# An antibody Fv against 8-oxo-dGTP diphosphatase, swap by swap

An arginine reaches out from a loop of 8-oxo-dGTP diphosphatase, an enzyme from Planctomycetota, and meets both chains of an antibody Fv. Around it, the site takes in a helix bearing glutamates, several strands and further loops. What follows is a ranked series of mutants, each compared with the working design, meaning the best one so far. All structures and binding outcomes here are computed rather than measured.

The target sequence: MKTHSPQVIGIAVLESGGRFLVGCRGSDGPLAGYDEFPGGKCRADESPAACAVRECGEETGLAVEAVELLLRREFAYAHATVDLHFWRCRPVDTTGDAAPENGFRWVTADELATLHFPEANAPLLELLRSL

The starting Fv: VH: QVQLVQSGAEVKKPGSSVKVSCKASGGSISDFDISWVRQAPGQGLEYLGWIDAKFPGKKYNEKFKGRVTITADKSTSTAYMELSSLRSEDTAVYYCARLGISRYKKENTDYWGQGTMVTVSS VL: DVVMTQSPLSLPVTLGQPASISCRSSQSLLDYHLSNELYWFQQRPGQSPRRLIYKGSNRDSGVPDRFSGSGSGTDFTLKISRVEAEDVGVYYCMQNDGDDGTFGQGTKLEIK

Modelled complex:
């Protein structure tokens, strides 16, 4: 018997100096043009915190460490239910000038409030505004 | 620019083990995961498993669980696949590869080793 | 786990004509970004495999535009609009979600 478990997703909310690291989805696909945090599907034996760190490293090239879970949320997409784990992260090496890869960019908290994130991120964005 | 160079061909007897090496040059093994794939003569590709040296993790194909061991040595940028209790049906070319599974990096192309022929004969 | 089924397994094609290879998965390959975790590889005679298509429909750099991938969820197709002599080889679909990987059986393309 098959059971439908949610896909467990680790998301890195990378913060440094009052700024957040954000990417923009490309022109293809249903969420084209949306802003997003680094993240992805957890491996079978991988914690969501470790997943957030790994996905951030793979996608942005920046080494980070997970600090705390900000928010956990289940969300239903058309083809899958996801279990989203938003982990606050910080850079491991704060002395480097390494530019993030793949079009990721640093934005201020004020800029963050103007961006277009997927619906699933709304509670996180509200949380970040209250800080 | 990244190259994966594998150890040479091996002839083994049934019941023994083989350990194939895969050395990364022009980059570091800690920059990506390494997958192992085999191909018996005249047959298709068969996935054995993977190892990630940077963000520790590994997984083996269930078919080979208990007989395959995949390891990595960061200091030498070398991955290893060891297959034990060899049988004649394990005769195959064994490949190591970086499969390029990241959707963000377009230049994250796949890289394959040249293959290592392992012959198991009685 | 995931079963990947290719058809046909043998594909003789007249030079200059189109070719089409089907790949079916026992379960949906859509990830949470609505991206398909499906890849196409080519293996020319005597060579290591090489990737042609990633994430269902994206052509790798250096792959001729006569190759295209399509499909979503469980049903995928690799098409070659005009087969050339250098296209002889075996074509594999593969699912890989970053945790598990499975190849299809392969489709041998030959010039008839």
């Amino acid at each position: 018997m098959k059971t439908h478990s949610p896909q467990v997703i680790g998301i890195a909310v990378l913060e440094s100096g009052g700024r957040f690291l954000v990417g923009c989805r490309g022109s293809d696909g249903p969420l084209a043009g949306y802003d997003e945090f680094p993240g992805g599907k957890c491996r079978a034996d991988e914690s969501p915190a470790a997943c957030a760190v790994r996905e951030c490293g793979e996608e942005t090239g920046l080494a980070v460490e997970a600090v705390e879970l900000l928010l956990r949320r289940e969300f239903a997409y058309a083809h899958a239910t996801v279990d989203l784990h938003f982990w606050r992260c910080r850079p491991v090496d704060t002395t480097g000038d390494a530019a993030p890869e793949n079009g990721f960019r640093w934005v201020t908290a004020d800029e963050l409030a103007t961006l277009h994130f997927p619906e699933a991120n709304a509670p996180l964005l509200e949380l970040l505004r209250s800080l | 620019q990244v190259q994966l160079v594998q150890s040479g061909a091996e002839v083994k007897k049934p019941g023994s083990s083989v350990k194939v090496s895969c050395k990364a040059s022009g980059g570091s093994i800690s920059d990506f995961d390494i997958s192992w794939v085999r191909q018996a003569p005249g047959q298709g590709l068969e996935y054995l498993g993977w190892i990630d040296a940077k963000f520790p993790g590994k997984k083996y194909n269930e078919k080979f669980k208990g007989r395959v061991t995949i390891t990595a040595d960061k200091s030498t940028s070398t991955a290893y696949m060891e297959l034990s209790s060899l049988r004649s049906e394990d005769t195959a070319v064994y490949y190591c590869a970086r499969l390029g599974i990241s959707r963000y990096k377009k230049e994250n192309t796949d890289y394959w080793g040249q293959g290592t022929m392992v012959t198991v004969s009685s | 786990d995931v079963v990947m089924t290719q058809s046909p397994l043998s594909l003789p094609v007249t030079l200059g004509q189109p070719a089409s290879i089907s790949c079916r998965s026992s379960q949906s390959l859509l990830d949470y970004h609505l991206s398909n975790e499906l890849y196409w590889f080519q293996q020319r005679p005597g060579q290591s495999p090489r990737r042609l298509i990633y994430k269902g429909s994206n052509r790798d750099s250096g792959v001729p535009d006569r190759f295209s991938g399509s499909g979503s969820g469980t049903d995928f197709t690799l098409k070659i609009s005009r087969v050339e002599a250098e296209d002889v080889g075996v074509y594999y679909c593969m699912q890989n979600d970053g945790d598990d990987g499975t190849f299809g059986q392969g489709t041998k393309l030959e010039i008839k």

HC and LC mark the binder's heavy and light chains. Numbering runs sequentially along each chain and follows no antibody scheme.

## The heavy chain at the helix and the arginine loop

HC S102, in CDR-H3, has no lasting contact with the target. Is HC S102N favourable or unfavourable for binding? Favourable, by the prediction, and the swap joins the working design.

The asparagine hydrogen bonds to the backbone of target E58 and E59, in the helix, and neighbouring HC R103 gains a hydrogen bond to the backbone of target G39. Asparagine reaches farther than serine, which probably lets its amide bridge a gap that the hydroxyl cannot.

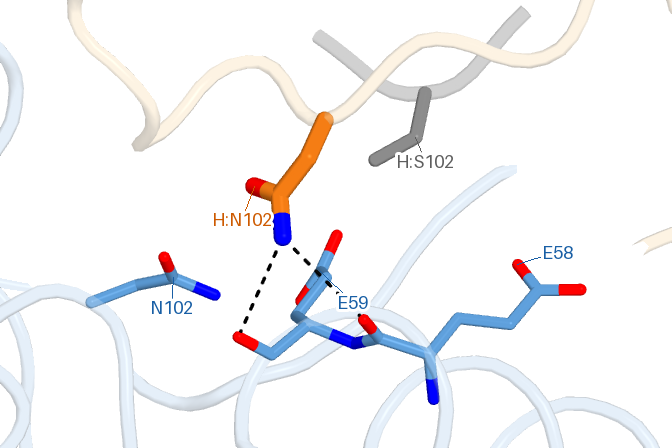
HC S102N beside target E58, E59 and N102, with the old side chain in gray, the new one in orange and target residues in blue. Each close-up shows one of several predicted models, with close polar atoms joined by dashes; the text follows the consensus of the predictions, so the two can differ.

HC D33, in CDR-H1, also lacks a steady partner on the target. Is it true that the HC D33P mutant binds more poorly? No, it is predicted to bind more strongly, and the proline is carried forward.

The new residue only grazes target R43, so contacts alone do not explain the gain. Proline may stiffen the loop, or shedding a negative charge may help at a site with several glutamates.

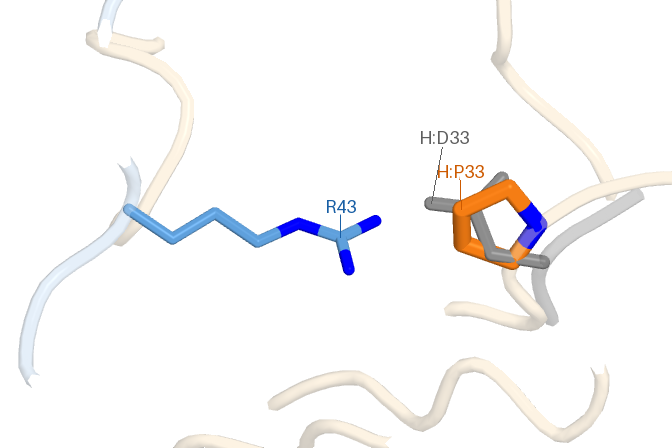
HC D33P, shown with target R43.

HC D52, in CDR-H2, lies against target R43 and forms a salt bridge with it, while sitting near the like charge of target E58. Does HC D52E make the binder stickier? No, it is modelled as far less sticky, and the aspartate stays.

Glutamate keeps both the salt bridge and the uneasy closeness to E58, but it no longer nestles against R43, and neither does LC D99. In CDR-H3, HC R103 loses its salt bridge to target E36, and HC Y104 trades packing against E36 for target R25. Since the charge is unchanged, the likely trouble is an extra methylene in a closely fitted spot.

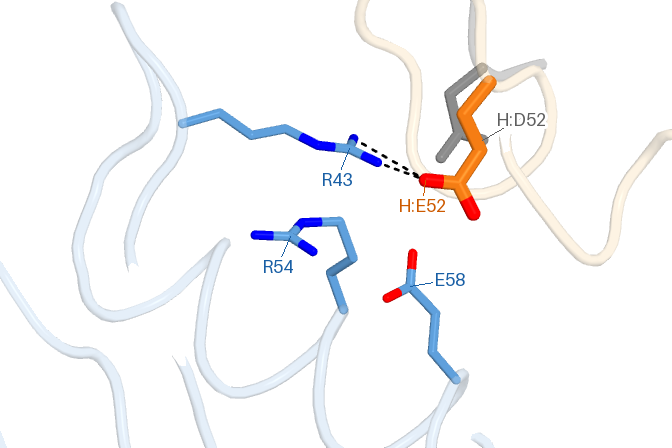
HC D52E among target R43, R54 and E58.

## CDR-L1 at the strands, CDR-H2 at the helix

LC H33, in CDR-L1, hydrogen bonds to R25 on a target strand. Does LC H33W reduce binding? No, predicted binding holds about level, and the working design keeps its histidine.

The tryptophan spreads over target I9, R25, G39 and G40 and hydrogen bonds to E36. Next door, LC Y32 leaves target G40, meets L84 and gains a backbone hydrogen bond to H79. The added surface may simply offset the lost bond to R25 and the cost of fitting in a larger ring.

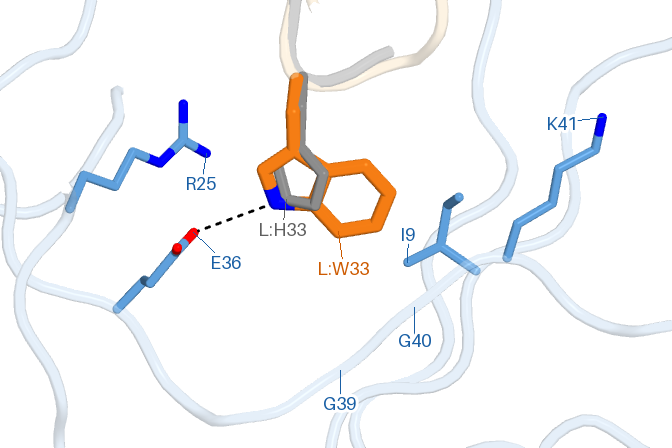
LC H33W with target I9, R25, E36, G39, G40 and K41.

HC F55, in CDR-H2, rests on V53, R54 and E58 of the target helix and makes a backbone hydrogen bond to target R43. What does HC F55S do to binding? The computed result is a reduction, so phenylalanine remains.

Serine touches only R54, the bond to R43 is gone, and HC R103 loses its salt bridge to target E36. A broad ring can cover a valine and the hydrocarbon stems of charged side chains, and serine is probably too small and polar for that job.

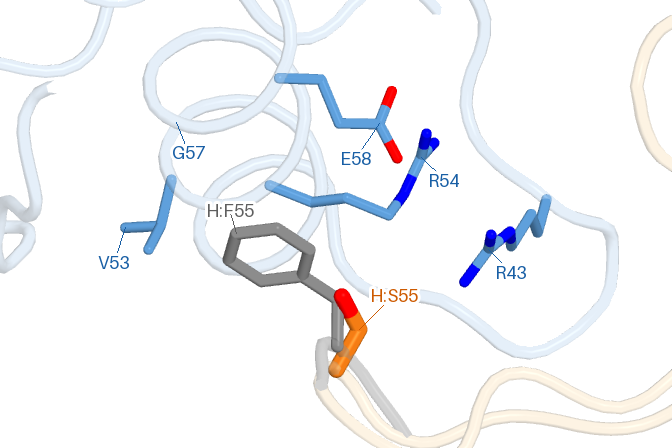
HC F55S with target R43, V53, R54, G57 and E58.

Back in CDR-L1, LC H33 still has its hydrogen bond to target R25. Does LC H33Y make the binder stick better? No, binding is expected to stay roughly where it is, and the swap is not kept.

Tyrosine leans on target R25 and G40 and hydrogen bonds to the G40 backbone, while LC Y32 picks up a backbone hydrogen bond to target H79. As with tryptophan, one set of interactions seems to be exchanged for another of similar worth.

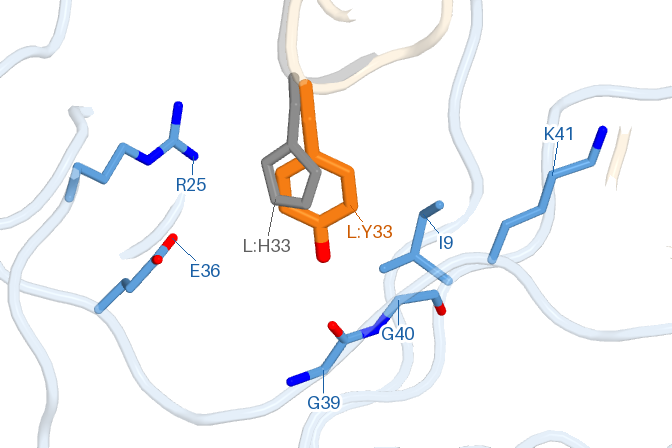
LC H33Y with target I9, R25, E36, G39, G40 and K41.

## CDR-L1 along the target's loops and strands

LC L34 sits against P30 and H79, which belong to separate target loops. Is LC L34Y favourable or unfavourable? It is predicted to be favourable, and this mutant becomes the working design.

Tyrosine holds on to both partners and also reaches target L31. Proline, leucine and histidine all offer good surfaces for an aromatic ring, and the longer, flatter side chain probably fills the space between the loops more completely.

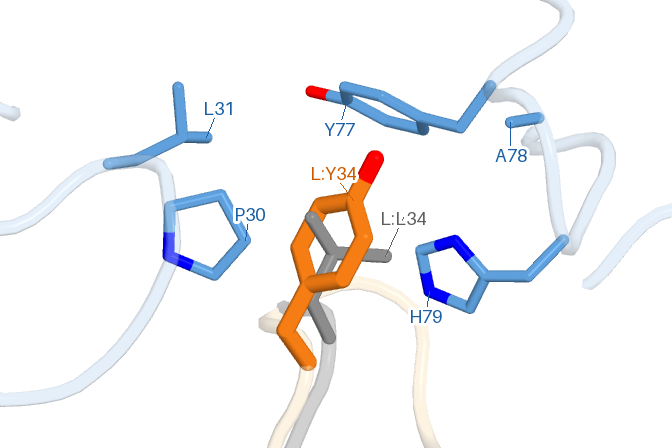
LC L34Y with target P30, L31, Y77, A78 and H79.

LC Y34 now spans target P30, L31 and H79. Is it true that LC Y34G binds more poorly than the working design? Yes, modelled binding is weaker, and tyrosine stays.

Glycine only brushes P30. LC D31 loses its backbone hydrogen bond to target H79 and HC Y104 its packing against target E36, although LC D97 gains a salt bridge to target K41. The order of glycine, leucine and tyrosine suggests that this patch rewards coverage, and glycine may also loosen the loop.

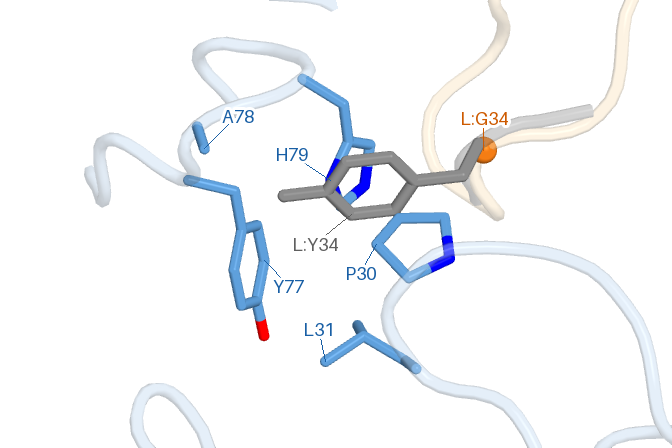
LC Y34G with target P30, L31, Y77, A78 and H79.

With tyrosine as its neighbour, LC H33 rests against target R25. Does LC H33W make the binder stickier in this setting? No, it is computed to be about equally sticky, so histidine is retained.

Tryptophan again covers target I9, R25, G39 and G40 and bonds to E36. LC L30 and LC Y32 gain backbone hydrogen bonds to target Q7, and LC Y32 bonds to R25 but leaves I9. Meanwhile HC R103 loses its salt bridge to E36, and HC K105 comes away from target N102. Gains and losses appear to cancel, a reminder to look beyond the swapped residue.

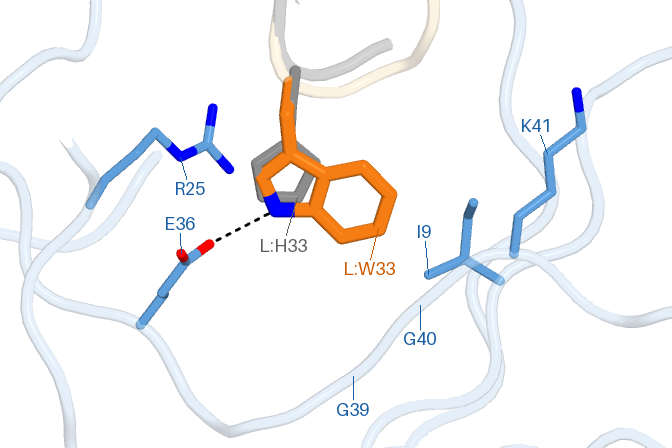
LC H33W in the design carrying LC Y34, with target I9, R25, E36, G39, G40 and K41.

## CDR-H2 and CDR-H3 around target E58

HC F55 covers target V53, R54 and E58 and keeps its backbone hydrogen bond to R43. What is the outcome of HC F55T? A large reduction in predicted binding, and the swap is set aside.

Like serine, threonine retains only the contact with R54. Its short, branched side chain probably cannot stand in for a flat ring on the helix, though the contacts do not show why the penalty is so steep.

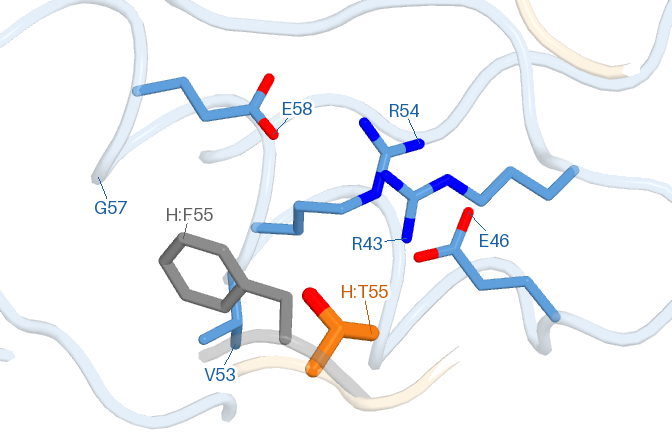
HC F55T with target R43, E46, V53, R54, G57 and E58.

In the working design, HC N102 hydrogen bonds to the backbone of target E58. Does HC N102Q help the binder stick? No, it is predicted to make binding worse, and asparagine stays.

Glutamine finds no stable contact. HC K105 parts from target N102 and HC R103 sits near the like charge of target R25, while LC D97 gains a salt bridge to target K41. Reach seems to be what matters: serine looks too short, and glutamine carries the same amide as asparagine one carbon too far.

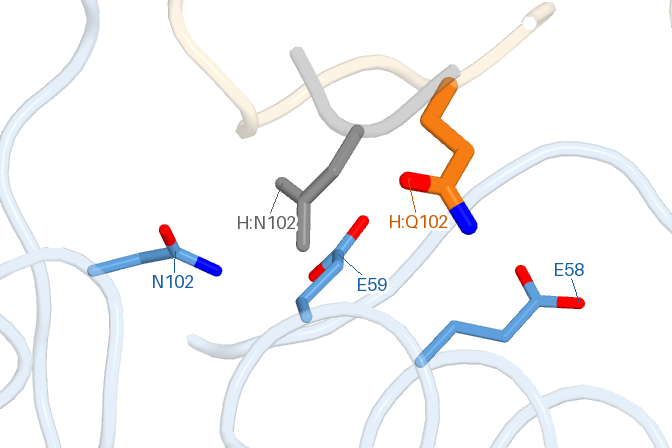
HC N102Q with target E58, E59 and the target's own N102.

HC D52 is tucked against target R43 in a salt bridge, with target E58 nearby. Is HC D52Y favourable or unfavourable? Strongly unfavourable in the prediction, so the working design is unchanged.

The mutant cannot be placed on the target with confidence, which leaves its contacts unknown. Tyrosine removes the charge that pairs with R43 and adds considerable bulk, and either could be responsible.

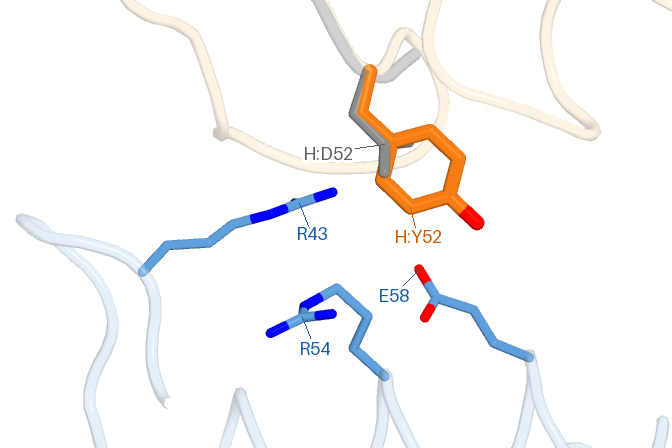
HC D52Y laid onto the earlier design's pose, with target R43, R54 and E58.

HC D52 has the same pairing with target R43 as it had before LC Y34 came in. Does HC D52E bind more poorly in this background? Yes, predicted binding is far weaker, and aspartate is kept.

Once more, glutamate preserves the salt bridge and stays near target E58 but loses the snug fit against R43. HC R103 gives up its bridge to target E36, and HC K105 its contact with target N102. The improved light chain apparently cannot make up for an overlong side chain here.

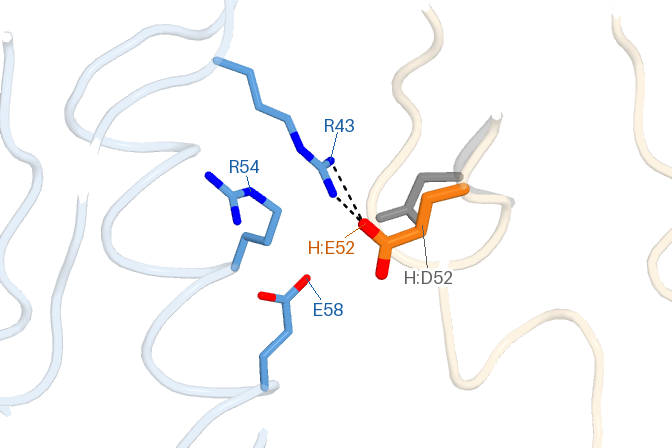
HC D52E in the design carrying LC Y34, with target R43, R54 and E58.

HC F55 lies across target V53, R54 and E58, with a backbone hydrogen bond to R43. Does HC F55Y make the binder stickier? No, it is modelled as about equally sticky, and phenylalanine remains.

Tyrosine keeps the bond to R43 and the packing against V53 and R54, though not against E58. Set beside serine and threonine, this suggests that the aromatic ring is the important feature and that the added hydroxyl brings no net benefit.

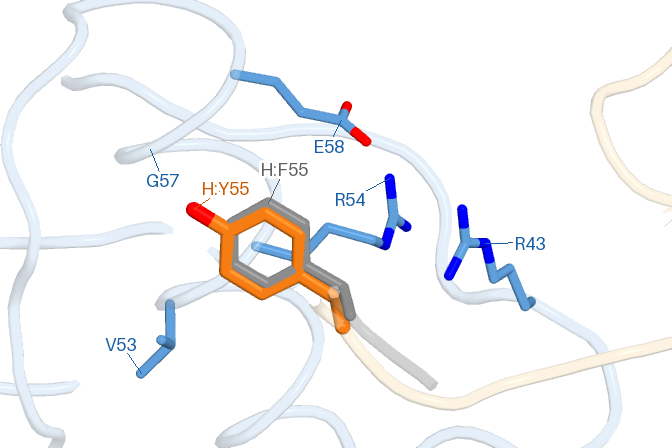
HC F55Y with target R43, V53, R54, G57 and E58.

## The whole interface

The best design of the series carries HC D33P/S102N and LC L34Y. It is predicted to bind far better than the start, with a confidently modelled interface.

Its sequence: VH: QVQLVQSGAEVKKPGSSVKVSCKASGGSISDFPISWVRQAPGQGLEYLGWIDAKFPGKKYNEKFKGRVTITADKSTSTAYMELSSLRSEDTAVYYCARLGINRYKKENTDYWGQGTMVTVSS VL: DVVMTQSPLSLPVTLGQPASISCRSSQSLLDYHYSNELYWFQQRPGQSPRRLIYKGSNRDSGVPDRFSGSGSGTDFTLKISRVEAEDVGVYYCMQNDGDDGTFGQGTKLEIK

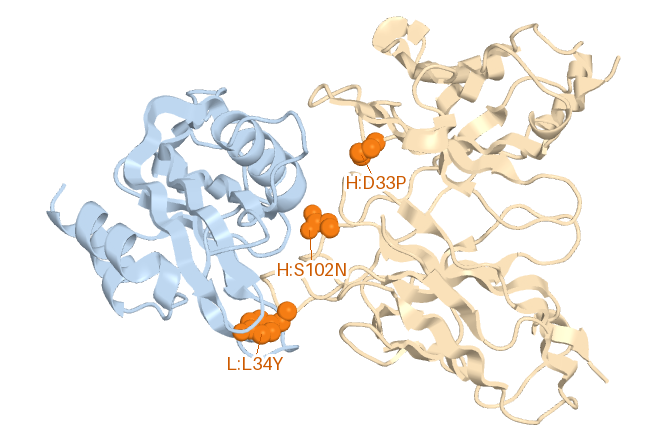
The whole final complex, with the target in pale blue, the binder in pale orange and the side chains that differ from the start as orange spheres.

So what does this target want from a binder? At target R43, the predictions favour a short acid, aspartate at HC 52, with HC W50 and LC D99 also lying against the arginine. Along the helix they favour an aromatic ring at HC 55, either phenylalanine or tyrosine, and asparagine at HC 102 to reach the backbone of target E58. Proline is preferred to aspartate at HC 33, for reasons the contacts leave open.

On the light chain, the predictions favour tyrosine at LC 34 to cover target P30, L31 and H79, while LC 33 accepts histidine, tyrosine or tryptophan about equally. The modelled interface also has HC R103 pairing with target E36 and E59, HC Y104 against those glutamates and target F104, LC Y32 against target I9, K41, Y77 and V82, and LC E37 pairing with target K41, though no swap tests these positions.

The predictions argue against a longer or bulkier residue at HC 52, even one of the same charge, and against small polar residues at HC 55, glutamine at HC 102 and glycine at LC 34. Overall, they favour polar side chains of just the length needed and rings that cover the helix and loops.